Scientist: The target is a protein with a MazG-like NTP pyrophosphohydrolase domain. The site is a mostly helical surface flanked by loops, and the binder is a 73-residue minibinder.

Target sequence: MKTLEEMQQEVDKYISQFKTGYFTPMENMVRLTEEVGELAREINHVYGPKQKKLSEQEKEIGMELADNLFVLISLANSMDINLTHYFDRTMEKFNTRDFNRFERK

Starting binder: RMPFHPLENGTRSEIEAERDHFARVTQETIDELSESRDDPSISAEARAAYAAFIRSYEQMVAIVMAAFRKALQ

A model of the two together, with the target as the first chain:
């Protein structure tokens, strides 16, 4: 099982092999904006009113999710941010502030 | 998709090409989701969700477009 820390290390090894290295934060936001849009299009193709429009080609939601994750990890790495620590803080926030927001099973 | 020409280190021509690509891809997203928003078969709740996403996405696009304009001054 691959951890968030291991994913950050793997992305760092990949990016570090290039002379340009990491993009600036705003350059990463350009990529993220594009990838969020592509994910939204794939979600709409599968779950929207015109499912699998014309059936010419279908993108996998899983690939778009992974593309978004790669950009988020690259951005975090470029700023020396530990995603595991911030994910734990986010779950703590959800388990306290938002605990009763939605109906439970 | 990995390669992206940096806003700081690209030539004017490279930055303009990246801006045009970004504008086209993001507009395609907006157009496609707008067709679904306007589809008469969806609920009012679904229509509001599409509209909310499109508005937020347009705000993100505007911020990036402003960064392109600054880089091209």
């Amino acid at each position: 099982m691959k951890t968030l820390e291991e994913m950050q290390q793997e992305v760092d090894k990949y990016i570090s092999q290039f002379k340009t290295g990491y993009f600036t934060p705003m350059e990463n936001m350009v990529r993220l904006t594009e990838e969020v849009g592509e994910l939204a299009r794939e979600i709409n193709h599968v779950y929207g009113p015109k499912q699998k429009k014309l059936s010419e080609q279908e993108k996998e939601i899983g690939m778009e999710l992974a593309d978004n994750l790669f950009v988020l990890i690259s951005l975090a790495n470029s700023m020396d941010i530990n995603l595991t620590h911030y994910f734990d803080r986010t779950m703590e926030k959800f388990n306290t502030r938002d605990f009763n927001r939605f109906e439970r099973k | 998709r990995m390669p992206f020409h940096p806003l700081e280190n690209g030539t004017r021509s490279e930055i303009e090409a990246e801006r045009d690509h970004f504008a086209r891809v993001t507009q395609e997203t907006i157009d496609e989701l707008s067709e679904s928003r306007d589809d008469p078969s969806i609920s009012a709740e679904a229509r509001a969700a599409y509209a909310a996403f499109i508005r937020s996405y347009e705000q993100m696009v505007a911020i990036v477009m402003a960064a392109f304009r600054k880089a091209l001054q």

Colleague: All structures and binding effects here are model predictions, not experimental findings. Each mutant is compared with the baseline, the best binder up to that point.

Scientist: Take E18D/H21F/F22V/F68Y. Binder F22 rests on target V30, T33 and E34. Binder E18 and H21 lie near target E34, and binder F68 grazes target V30. Would this mutant bind better or worse?

Colleague: Worse, by prediction, so the baseline stays. The mutant cannot be placed reliably on the target, and no single mutation can be blamed.

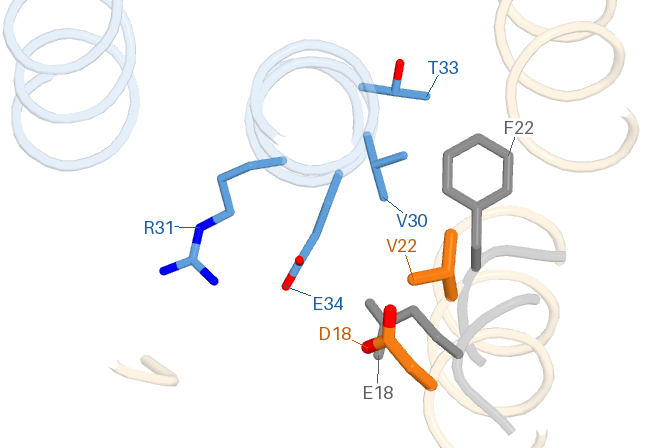
F22V and E18D beside target V30, R31, T33 and E34, with old side chains gray, new ones orange and target residues blue. Throughout, dashed lines are the polar contacts of just the one model drawn; the discussion ignores those that don't recur across predictions.

Scientist: Binder T29, in the first helix, lies against target G37 and R41. What does T29D do to the interaction?

Colleague: It loosens the predicted interaction and is dropped. The pose is uncertain, but aspartate may be repelled by nearby target E34 and E38.

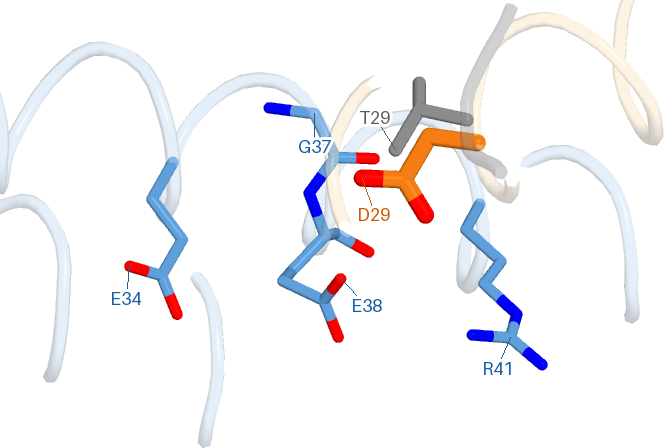
T29D with target E34, G37, E38 and R41.

Scientist: Binder loop residue E8 brushes target T24 and E27, and binder V25 grazes target E38. Is E8Y/V25N a poorer binder?

Colleague: Yes, it is predicted to be far poorer, and we discard it. There is no dependable pose to explain why.

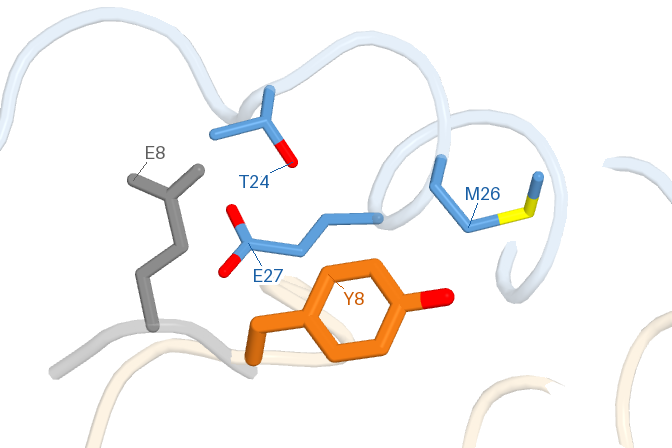
E8Y near target T24, M26 and E27, with the mutant laid onto the earlier design's pose.

Scientist: Does P3A/E28S/I42M/F53E weaken or strengthen binding? In order, the old residues graze target F23, form a salt bridge with target R41, touch target P49, and cover target V36 and A40.

Colleague: Neither; computed binding is steady, and the baseline stands. Binder A3 and M42 keep similar contacts, S28 loses the bridge, and E53 hardly reaches target A40. Neither the bridge nor the phenylalanine seems essential.

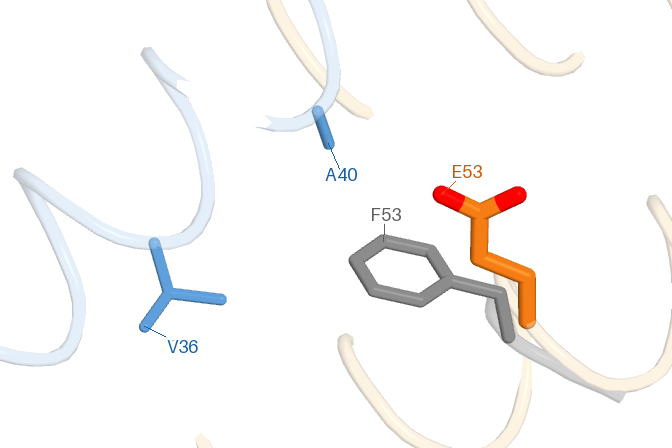
F53E with target V36 and A40.

Scientist: Binder M2, in the opening loop, touches target Y14 and F70, while binder V64, in the second helix, meets target V30. Would M2P/V64I bind better or worse?

Colleague: Better in the model, and it becomes the baseline. Binder P2 has no stable contact, while I64 reaches both target V30 and T33. Isoleucine's extra carbon may fill space there, though the proline could also contribute.

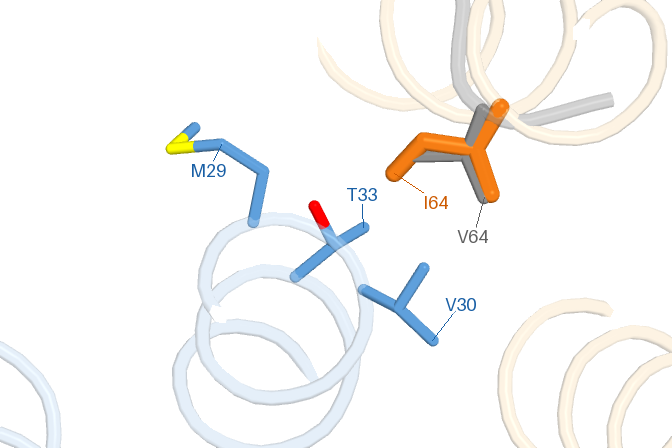
V64I with target M29, V30 and T33.

Scientist: What does H5W/P6H/F22N/E28W do? Binder H5 and P6 skim target E27, with H5 also near target F23. Binder F22 covers target V30, T33 and E34, and binder E28 pairs with target R41.

Colleague: Nothing notable; the predicted interaction holds, and we keep the baseline. Binder W5 stays peripheral, H6 meets target T24, N22 hydrogen-bonds to target E34, and W28 leans on target R41. These contacts may offset the salt bridges lost by binder positions 28 and 32.

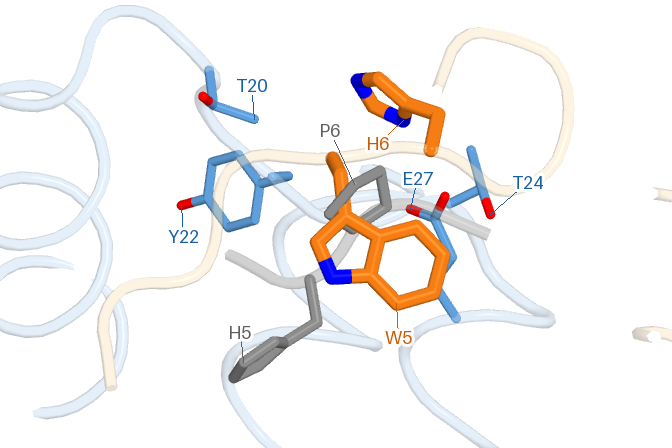
H5W and P6H near target T20, Y22, T24 and E27, with the old binder laid onto the new pose.

Scientist: Binder V25, in the first helix, only just reaches target E38. Is V25K a poorer binder?

Colleague: No, it is predicted to be equivalent, and is not adopted. The lysine lies along target E34 and forms a salt bridge with target E38, but repulsion from target R41 may cancel the benefit.

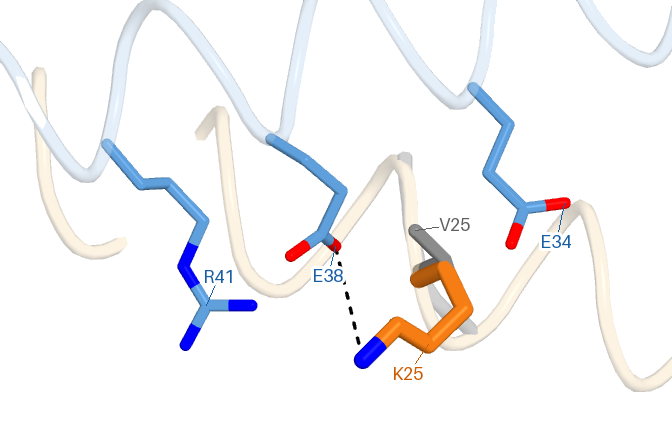
V25K with target E34, E38 and R41.

Scientist: In the same helix, binder E18 forms a salt bridge with target R31 but sits near the negative target E34. Does E18S weaken or strengthen binding?

Colleague: It strengthens predicted binding and is carried forward. Serine makes no lasting contact, but binder H5 now touches target V30 and hydrogen-bonds to target E34. Removing the acid probably relieves repulsion and lets the loop settle.

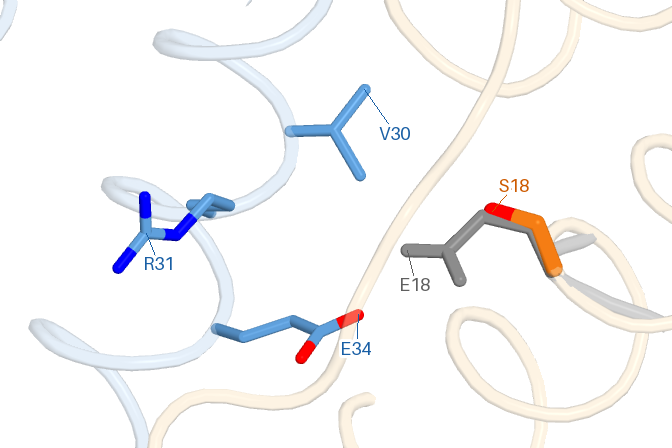
E18S with target V30, R31 and E34.

Scientist: Binder H5 now lies across target V30, R31 and E34, and binder loop residue D39 touches target P49. Would H5Y/D39H bind better or worse?

Colleague: About the same, by prediction, so neither is taken up. Tyrosine reproduces the histidine's contacts, including its hydrogen bond. Binder H39 adds target K50 while binder I42 leaves target P49, perhaps an even trade.

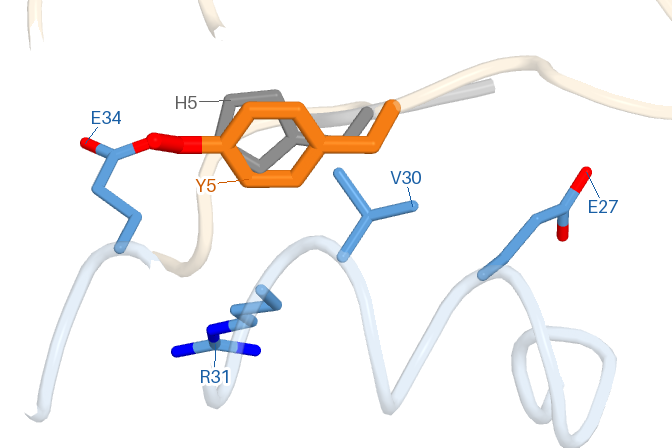
H5Y with target E27, V30, R31 and E34.

Scientist: In the binder's second helix, M60 meets target T33 and I64 meets target V30. What does M60H/I64N do?

Colleague: It loosens the modelled interaction and is set aside. Binder H60 scarcely touches target T33, while N64 hydrogen-bonds to that threonine and still meets target V30. The patch seems to prefer nonpolar partners, as a hydrogen bond may not repay the cost of stripping water from polar groups.

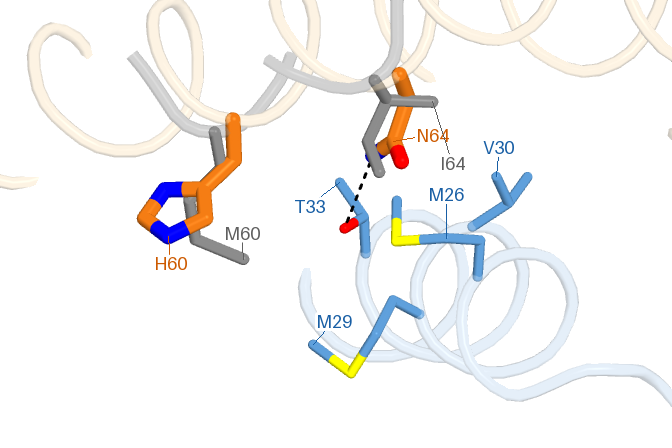
I64N and M60H with target M26, M29, V30 and T33.

Scientist: Binder T29 sits against target G37 and R41, and binder I42, between the helices, against target P49. Is T29Q/I42M a poorer binder?

Colleague: Yes, poorer in the prediction, so the baseline remains. Binder M42 keeps its contact. Q29 hydrogen-bonds to target E38 and the backbone of target E34 but leaves target R41, and binder E28 loses its salt bridge. Given T29D's result, the likely explanation is that compact threonine fits best opposite the glycine.

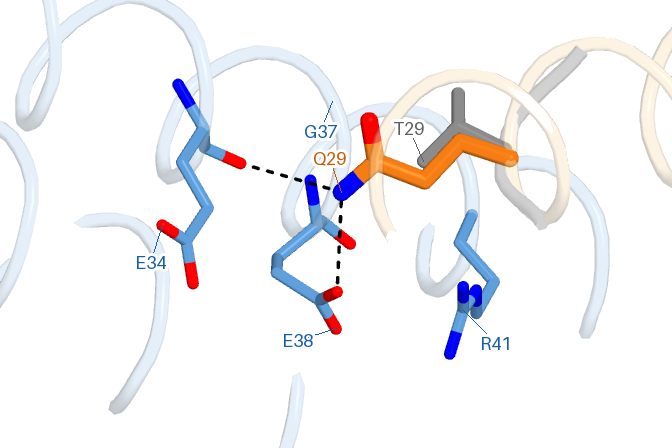
T29Q with target E34, G37, E38 and R41.

Scientist: In this baseline, binder R1 forms salt bridges with target E38, E64 and D67. Does R1H weaken or strengthen binding?

Colleague: Neither; predicted binding is steady, and arginine stays. Histidine rests on target F18 instead, which suggests a mobile chain end whose salt bridges add little.

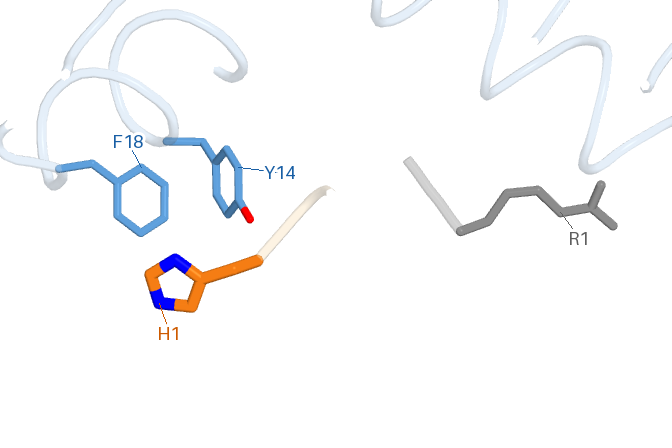
R1H near target Y14 and F18, with the old binder laid onto the new pose.

Scientist: Binder L33 presses on target A40 and N44. From the other helix, binder Y50 touches and hydrogen-bonds to that same asparagine. Would L33N/Y50S bind better or worse?

Colleague: Far worse, the model predicts, and it is dropped. Binder N33 only grazes target A40, S50 has no stable contact, and binder H5 loses its hydrogen bond. Small polar residues probably leave this end of the site uncovered, though the two mutations' shares are unknown.

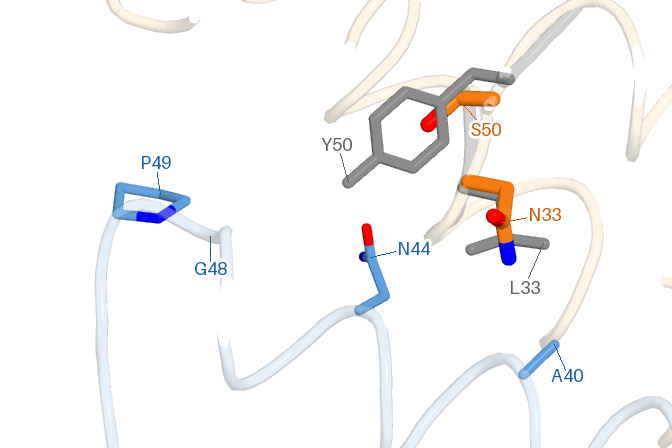
L33N and Y50S with target A40, N44, G48 and P49.

Scientist: What does H5Y/P6K/V25K/M60I do? Binder H5 spans target V30, R31 and E34, P6 brushes target E27, V25 brushes target E38, and M60 touches target T33.

Colleague: It tightens the predicted interaction, and all four enter the baseline. Binder Y5 and I60 preserve the old contacts, K6 skims target T20, F23 and E27, and K25 pairs with target E38. H5Y and V25K appear in earlier neutral mutants, so P6K, M60I or the combination may be responsible; the contacts do not settle it.

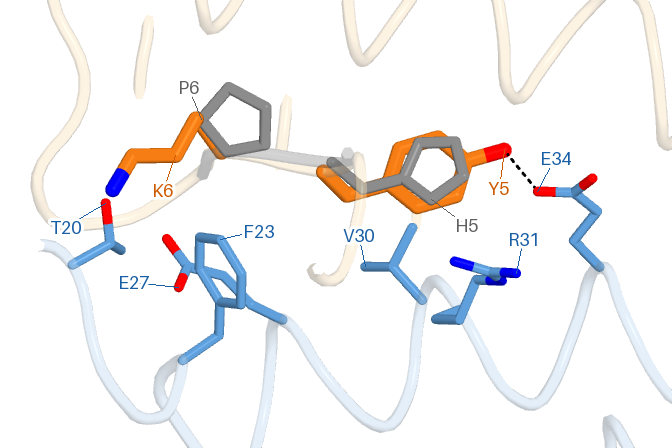
H5Y and P6K with target T20, F23, E27, V30, R31 and E34.

Scientist: Is P2L/S41F/F53L/Y57T a poorer binder? Binder P2 now touches target F18, S41 grazes target P49, and F53 covers target V36 and A40. Binder Y57 lies over target T33 and G37, hydrogen-bonding to the threonine's backbone.

Colleague: Yes, it is expected to bind more poorly and is not kept. Binder L53 just reaches target A40, and the other three make no lasting contact. Since F53E seems tolerated, losing Y57 is a plausible cause: threonine is too short to replace its reach.

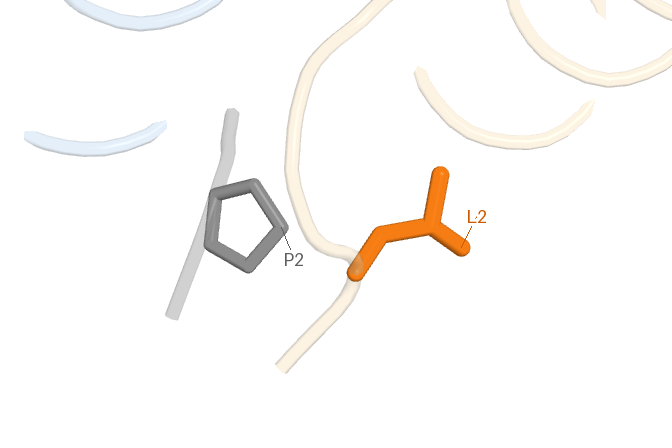
P2L, with the old binder laid onto the new pose and no target residue close enough to draw.

Scientist: Binder P3 rests on target F23, and binder K25 runs along target E34 to pair with target E38. Does P3Y/K25S weaken or strengthen binding?

Colleague: Neither, by prediction, and the baseline is unchanged. Binder Y3 skims target R31 and E34, while binder S25 and H21 both hydrogen-bond to that glutamate, possibly making up for the salt bridge.

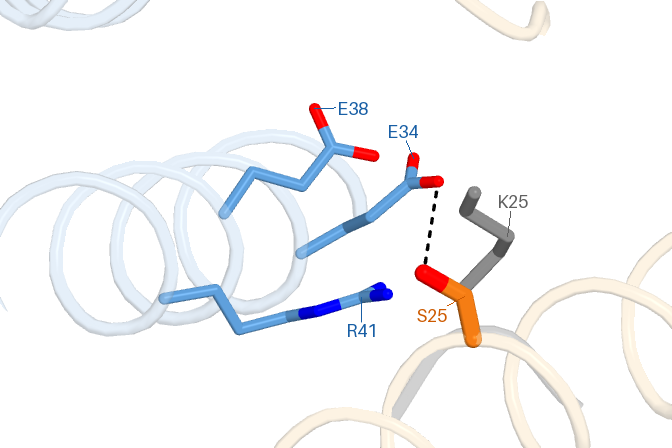
K25S with target E34, E38 and R41.

Scientist: Binder S41 lightly touches target P49, and binder Y50 holds target N44 through packing and a hydrogen bond. Would S41M/Y50L bind better or worse?

Colleague: Worse in the model, so it is discarded. Binder M41 finds no steady partner, L50 hardly reaches target N44, and binder E35 stops packing against target K50. Alongside L33N/Y50S, this suggests the tyrosine's ring and hydroxyl matter, although neither mutant isolates it.

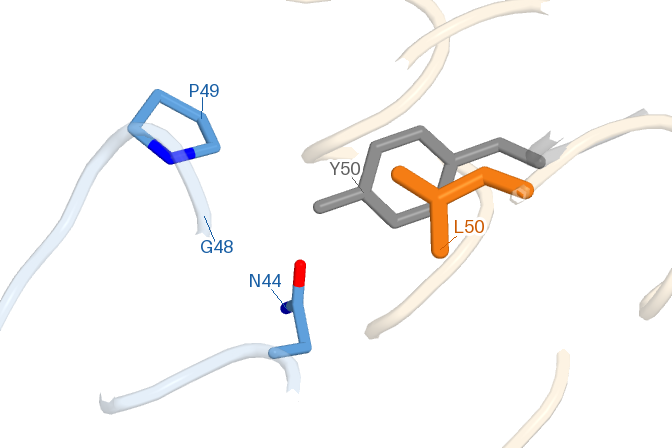
Y50L with target N44, G48 and P49.

Scientist: Binder P3 meets target F23, while binder E32 forms a salt bridge with target R41 and a hydrogen bond with target H45. What does P3W/E32T do?

Colleague: Nothing notable; the computed interaction holds, as does the baseline. Binder W3 grazes target R31, and T32 still touches target R41 without either polar bond. Competition from water may make those bonds worth little.

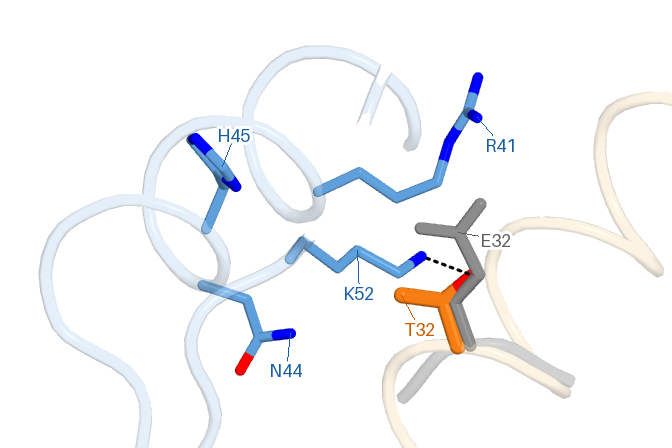
E32T with target R41, N44, H45 and K52.

Scientist: Which design is best overall?

Colleague: The one carrying M2P/H5Y/P6K/E18S/V25K/M60I/V64I. It is predicted to bind far better than the start, with a confidently modelled interface.

Final binder: RPPFYKLENGTRSEIEASRDHFARKTQETIDELSESRDDPSISAEARAAYAAFIRSYEQIVAIIMAAFRKALQ

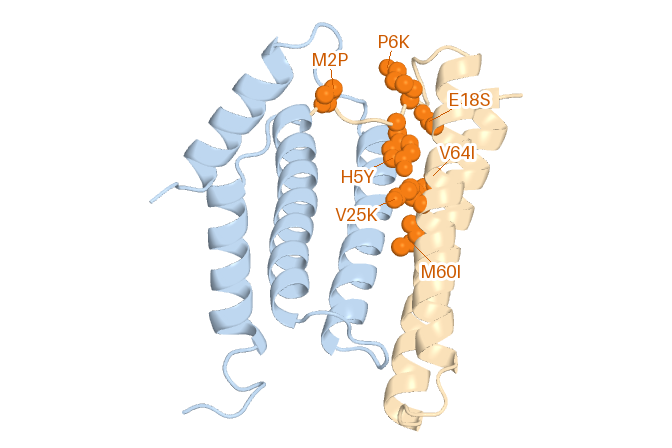
The final complex, with the target pale blue, the binder pale orange and side chains that differ from the start as orange spheres.

Scientist: What does this target want from a binder?

Colleague: The predictions favor close packing along the target helix from V30 to N44, though most of the evidence comes from combined mutations. On the binder, that means nonpolar residues at 60 and 64 against target V30 and T33, compact threonine at 29 opposite target G37, and leucine at 33 over target A40 and N44. They also favor rings that can hydrogen-bond: tyrosine at 50 for target N44, tyrosine at 57 for the backbone of target T33, and histidine or tyrosine at 5 for target E34.

Salt bridges from binder positions 1, 25, 28 and 32 appear replaceable. The things to avoid are acids at binder 18 or 29, near target E34, polar replacements at 60 and 64 together, and shrinking the side chains that cover target N44.